The starting design was a 67-residue helical minibinder, and its target was a C-type lectin domain family 10 member A-like protein from the Veneridae clams.

Target sequence: MLVYSRAMWKIYFIFCILWLHTDQIESCQDGWVSHDTRCYHFSHDEESLPVAALVCQNMGGELAEIETAEENVFLINKVKILQNYFWIGLTDIQEEGIWRWYSSKRLLTTTGFSSWAPGRPDNIGGKENCCQIRSDGLWGDDQCHVFKFYICEKPLGNTEIIG

Starting design: MVADPALRRRVRRAFRRERRRIERNGGRGRAAYVRLARAFRRVIRTEFGITDPDEIDRLALIAYSSQ

Predicted structure:
């Protein structure tokens, strides 16, 4: 009797906690925009790309990784409204001229989609190792220490609250 | 300029040390991590003697990588 009562309380408590957590993970947190199966955060502050990468990770996500034209259209529509320059998670920091998604480590040539502005990346002096979405919606390379807005992403329904 | 594997490992260890220090002192929010990231550029410069801003950024990004 007593053993069953204590076990039933623990089981109910665990179910309540799981149920509450399940409800919380079905939507994007405040300040994030839902699209398809992911949540996106368009920053209100400017940072260098290394700072932005760490900030996105602190928020439970990563710098945005753009794998399809459909995803790119969604992001650039927001960027064009905001009229700012945004870092995304594409760099050639490991090997100059070889662009790779920072979070997944996948090669840009493997994922297959890109939207570089004409003449970009231009690789001037090997110093433009980070990728932005420009205010016109096209991709450009720039020096990673330049301050820009940034886009974070994370899976819908896999949200953690940190802070 | 390409950092060698031994340097990358040392820089990653230094970042983990600094991250733990901030977290032990109660720093968990976005602002604390912005300060950590900015201060870590100084750590790369002072502990590793690296002054080229582009190489500092490269090493920082390597240190912040989840793998």
């Amino acid at each position: 009797m007593l053993v069953y009562s204590r076990a039933m309380w623990k089981i109910y408590f665990i179910f309540c906690i799981l149920w509450l957590h399940t409800d919380q993970i079905e939507s994007c947190q405040d300040g994030w925009v839902s699209h398809d199966t992911r949540c996106y955060h368009f920053s209100h502050d400017e940072e260098s790309l290394p700072v932005a990468a760490l900030v996105c990770q602190n928020m439970g996500g990563e710098l945005a990784e753009i794998e399809t034209a459909e995803e790119n259209v969604f992001l650039i529509n927001k960027v064009k409204i905001l009229q700012n320059y945004f870092w995304i998670g594409l760099t050639d920091i490991q090997e100059e001229g070889i662009w790779r998604w920072y979070s997944s480590k996948r090669l840009l040539t493997t994922t297959g989609f890109s939207s570089w502005a004409p003449g970009r990346p231009d690789n001037i002096g090997g110093k433009e190792n980070c990728c932005q979405i420009r205010s016109d919606g096209l991709w450009g390379d720039d020096q990673c220490h330049v301050f820009k807005f940034y886009i974070c992403e994370k899976p819908l329904g896999n949200t953690e609250i940190i802070g | 300029m390409v950092a060698d594997p031994a340097l990358r490992r040392r820089v990653r260890r230094a970042f983990r040390r600094e991250r733990r220090r901030i977290e032990r002192n109660g720093g968990r929010g976005r602002a604390a991590y912005v300060r950590l990231a900015r201060a870590f550029r100084r750590v790369i410069r002072t502990e590793f003697g690296i002054t080229d801003p582009d190489e500092i950024d490269r090493l920082a990004l390597i240190a912040y990588s989840s793998q």

The binder's second and third helices lay against a target helix running through Pro50, Val51, Leu54 and Asn58. The third also reached the target loops around Ile93, Tyr102 and His145. All the structures and effects on binding described here came from computation, not experiment. Each design was made from, and compared with, the best one so far, called the parent.

Carrying R30P, the binder was predicted to bind better than its parent. In the second helix, Arg30 had formed a salt bridge with the target's Asp45, hydrogen bonded to Tyr150 and leaned on Val55. Proline gave all that up and settled against Met59. Its rigid, nonpolar ring often suits the start of a helix, which may have outweighed the lost polar contacts. The change was kept.

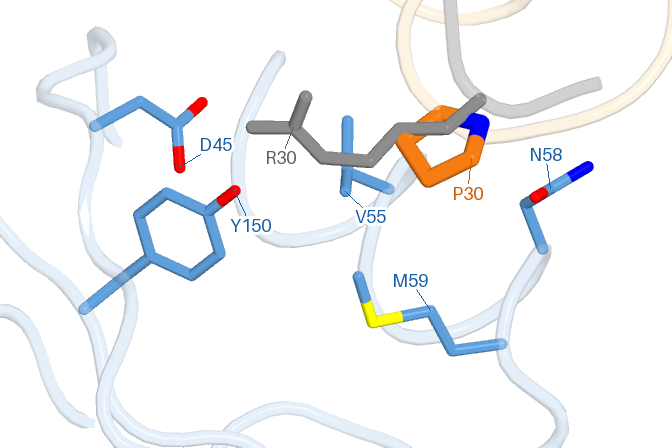
R30P near Asp45, Val55, Met59 and Tyr150, with the old side chain in gray, the new one in orange and the target's residues in blue. Only one of the repeated predictions is pictured each time, with dashes for its possible hydrogen bonds; the text follows the consensus of the predictions, so the two can differ.

What R58Y did to predicted binding was strengthen it. Arg58, in the third helix, had touched the target's Ile93 and hydrogen bonded to its backbone. Tyrosine lost that bond but lay across both Ile93 and Gln94, suggesting that a broad ring suited this loop better than a flexible, charged chain. It joined Pro30 in the parent.

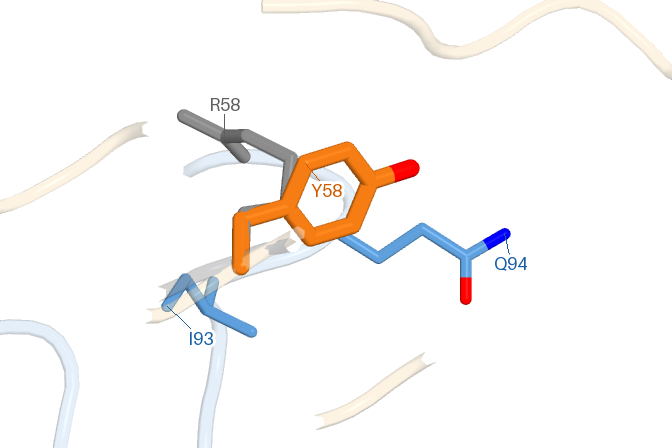
R58Y beside the target's Ile93 and Gln94.

The computed effect of D57S on binding was strongly negative. Next door in the third helix, Asp57 had rested against the target's Pro50, whereas the shorter serine only grazed Pro50, Cys144 and His145. The binder's Pro53 and Ala60 picked up contacts, but its Val34 came away from the target's Glu47. Aspartate's reach or charge probably mattered, so it stayed.

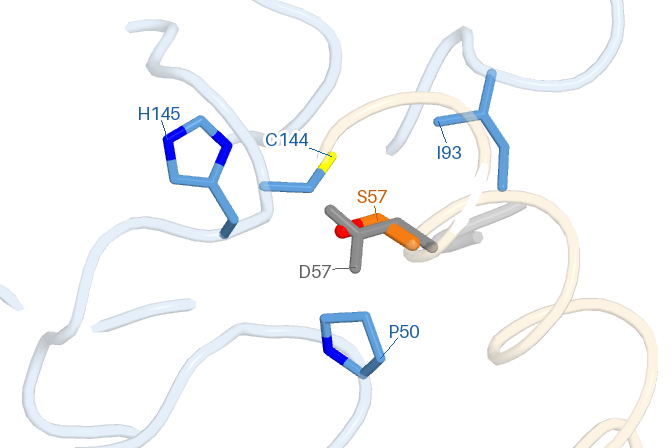
D57S with the target's Pro50, Ile93, Cys144 and His145.

In terms of modelled binding, A60Q was an improvement over the parent. One turn along the third helix, Ala60 had hardly reached the target's Pro50, and the longer glutamine made proper contact, apparently filling spare room. Elsewhere, the binder's Arg38 met Phe147, its Pro53 met His145, and its Met1 formed a backbone hydrogen bond with Ile93. Gln60 was carried forward alongside Pro30 and Tyr58.

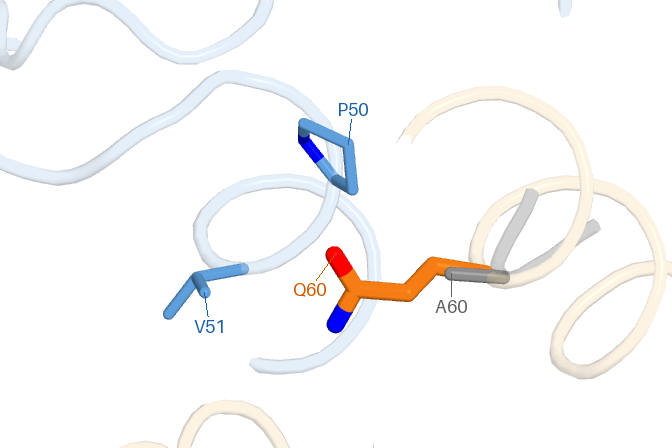
A60Q next to the target's Pro50 and Val51.

With Y64I, the binder was expected to bind far worse than the parent. Late in the third helix, Tyr64 had spanned the target's Pro50 and Leu54 while its backbone hydrogen bonded to Gln57. Isoleucine held only Leu54, and the binder's Arg38 also left Phe147. A compact, branched side chain seemed unable to cover the same surface as the ring.

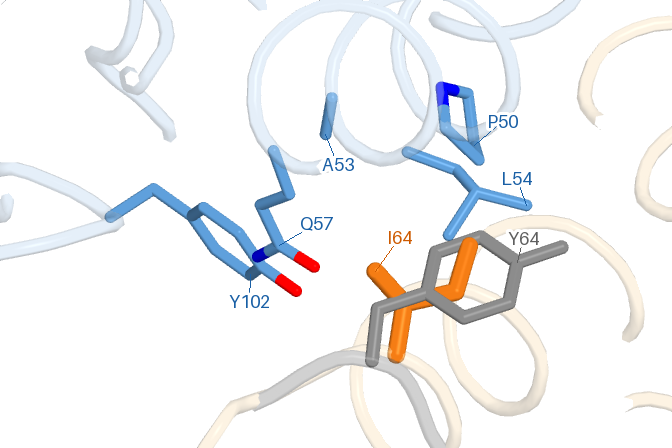
Y64I among the target's Pro50, Ala53, Leu54, Gln57 and Tyr102.

R45E left predicted binding about where it was. This second-helix position had no lasting contact with the target as either arginine or glutamate, which probably explains why even reversing its charge mattered so little. The parent kept Arg45.

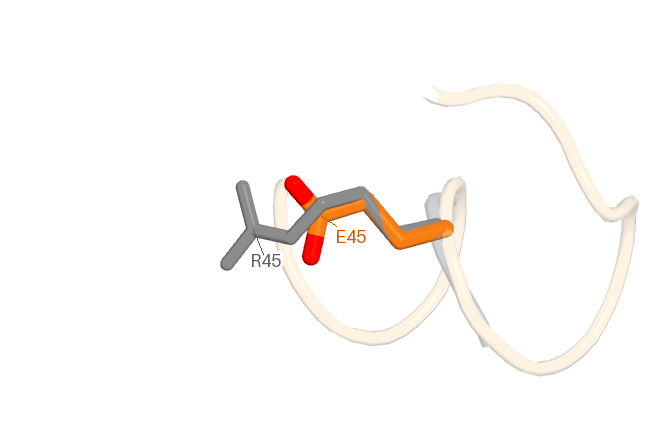
R45E, with no target residue near enough to be drawn.

The effect of Y33R on modelled binding was sharply negative. Tyr33, in the second helix, had lain against the target's Leu54 and Asn58. Arginine kept both contacts and even added a hydrogen bond to Asn58, so the contacts alone did not explain the drop. Possibly a flat aromatic ring covered the greasy leucine better than a mobile, charged side chain could.

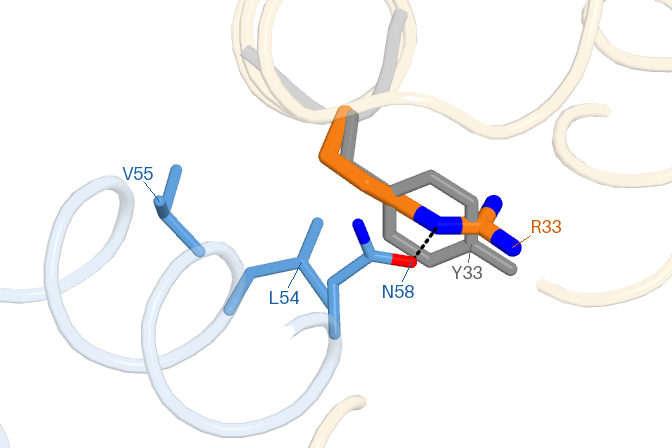
Y33R facing the target's Leu54, Val55 and Asn58.

For predicted binding, Q60N was a large step backward. Asparagine has the same amide as glutamine on a chain one carbon shorter. It still touched the target's Pro50, but the binder's Leu36 lost its hold on Leu54. Since alanine had also done less well than glutamine here, length was plausibly what let this position fit.

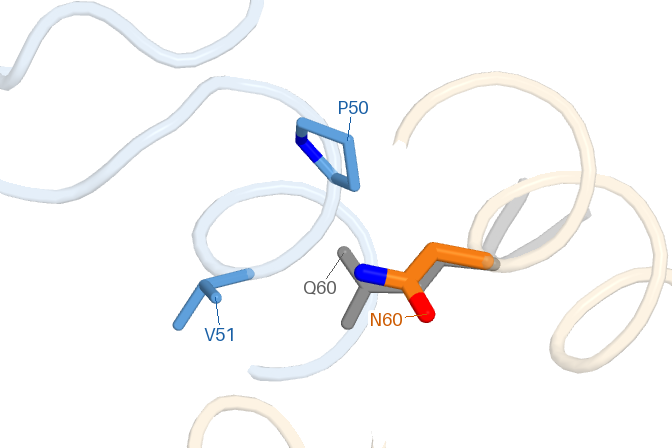
Q60N beside the target's Pro50 and Val51.

Carrying R28P, the binder was predicted to bind worse than the parent. Arg28, in the loop before the second helix, had used its backbone to hydrogen bond to the target's Asn58. Proline made no stable contact, and the binder's Val34 and Arg38 slipped off Val51 and Phe147, respectively. Altering the loop may have shifted the helix that follows it.

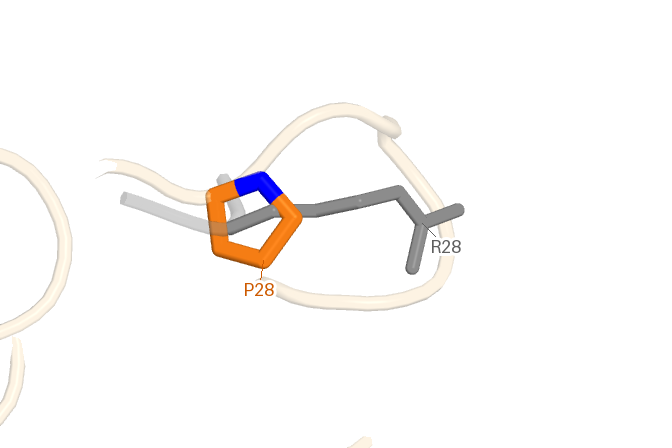
R28P, shown without target residues because none lay close enough.

What R28M did to computed binding was weaken it greatly. Methionine has an ordinary backbone, yet it too lost the bond to the target's Asn58, so proline's unusual geometry could not be the whole story. The binder's Pro30 left Met59 and its Val34 left Glu47 and Val51, although its Ser65 gained a hydrogen bond to Lys105. Both replacements hinted that arginine helped position this loop and the second helix.

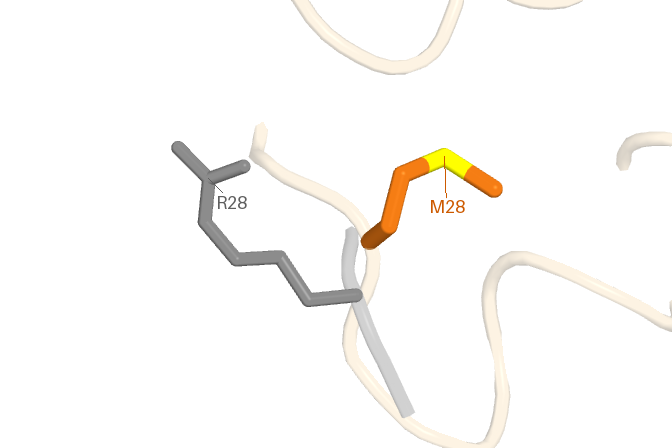
R28M, with no target residue within drawing range.

The predicted effect of D54T on binding was roughly neutral. Early in the third helix, Asp54 had formed a salt bridge with the target's Lys127. Threonine merely brushed Ile93, Lys127 and Asn129, but the binder's nearby Asp52 took over the salt bridge, which likely made up for the loss. Asp54 remained in the parent.

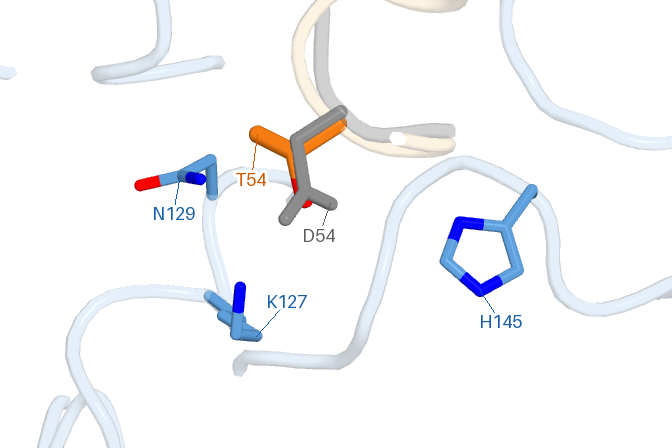
D54T near the target's Lys127, Asn129 and His145.

In terms of expected binding, Y64N fell far behind the parent. Asparagine touched the target's Leu54 and hydrogen bonded to the backbone of Pro50, but gave up tyrosine's packing against that proline and the bond to Gln57. The binder's Arg28, Leu36 and Arg38 lost contacts too. A small polar group was apparently a poor substitute for a ring on this nonpolar patch.

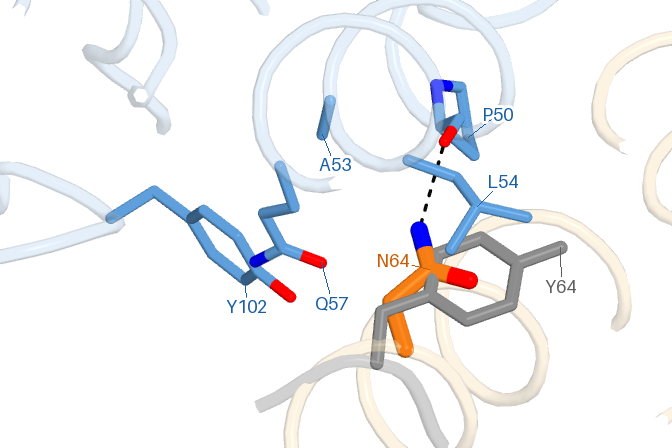
Y64N with the target's Pro50, Ala53, Leu54, Gln57 and Tyr102.

With Y64L, the modelled binder bound much more weakly than the parent. Leucine did reach both Pro50 and Leu54 on the target, but the bond to Gln57 vanished again. The binder's Asp54 gained packing against Lys127, while its Met1, Phe15 and Arg28 lost contacts. Taken with isoleucine and asparagine, this suggested that tyrosine's size and shape mattered, and that being hydrophobic was not enough.

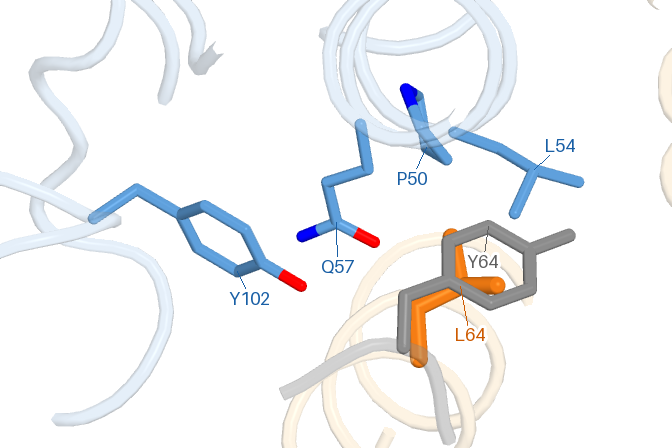
Y64L against the target's Pro50, Leu54, Gln57 and Tyr102.

M1S left computed binding essentially as it was. At the binder's N-terminus, Met1 had made backbone-to-backbone hydrogen bonds with the target's Ile93 and Gln94, while serine had no persistent contact. Chain ends are often mobile, so those bonds may have been worth little. The change was not adopted.

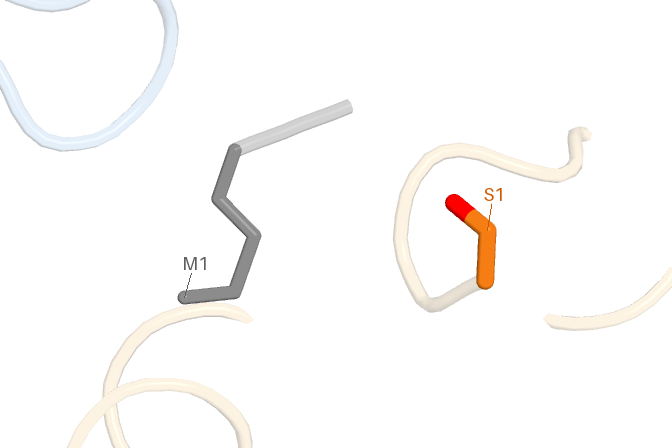
M1S, with the old binder laid onto the new pose and no target residue close enough to show.

The effect of R38L on predicted binding was negative. From the second helix, Arg38 had formed a salt bridge with the target's Glu47 and lain against Phe147. Leucine held neither, presumably because it lacked both the length and the positive charge that suit an acidic residue beside an aromatic ring.

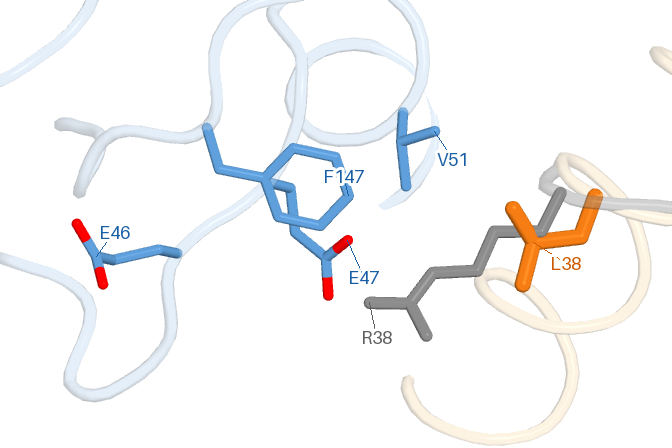
R38L near the target's Glu46, Glu47, Val51 and Phe147.

For modelled binding, A37T was a major step backward. In the second helix, Ala37 had sat against the target's Val51. Threonine still did, but the backbone hydrogen bonds from the binder's Met1 and Arg28 to the target disappeared. Its extra bulk may have nudged the binder out of place, and its branched side chain is also less comfortable in a helix.

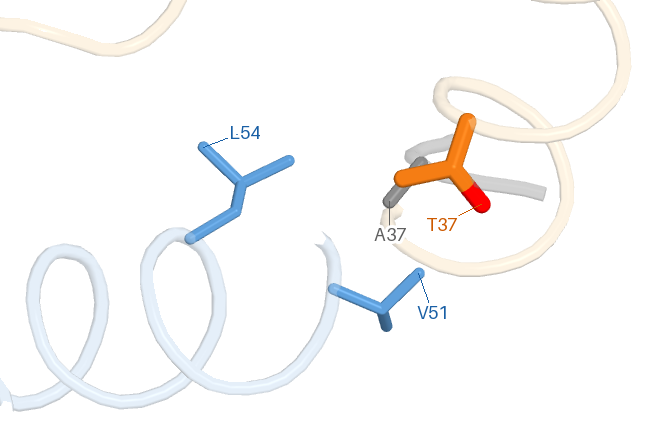
A37T facing the target's Val51 and Leu54.

The best design overall combined R30P, R58Y and A60Q. It was predicted to bind far better than the starting design, and its interface was modelled with confidence.

Final design: MVADPALRRRVRRAFRRERRRIERNGGRGPAAYVRLARAFRRVIRTEFGITDPDEIDYLQLIAYSSQ

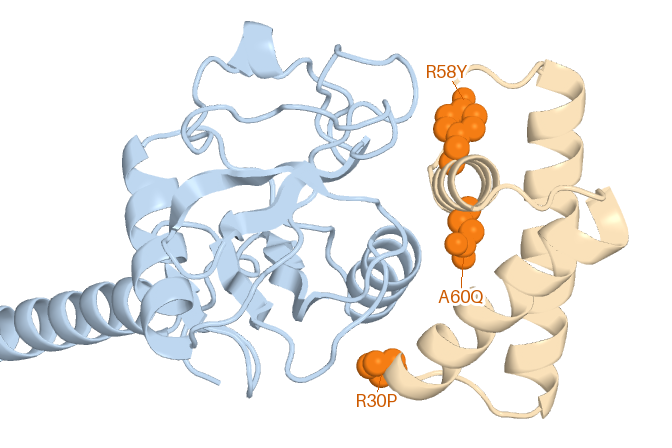
The whole final complex, with the target in pale blue, the binder in pale orange and the side chains that differ from the start as orange spheres.

The predictions favored a binder that closely covered the target's Pro50, Val51 and Leu54. That meant tyrosines at binder positions 33 and 64, a small alanine at 37, aspartate at 57 and the reach of glutamine at 60. Phe15, Val34, Leu36 and Leu61 also lined this surface, though they were never varied. Around that core, the models preferred proline at 30 against the target's Met59, tyrosine at 58 over Ile93 and Gln94, arginine at 38 for Glu47 and Phe147, and arginine in the loop at 28. Positions 1, 45 and 54 tolerated the changes tried.

The things to avoid, by these predictions, were replacing the ring at 33 or 64, shortening 57 or 60, enlarging 37, and trading the arginines at 28 or 38 for nonpolar residues. On this target, a close fit generally appeared to count for more than an extra hydrogen bond.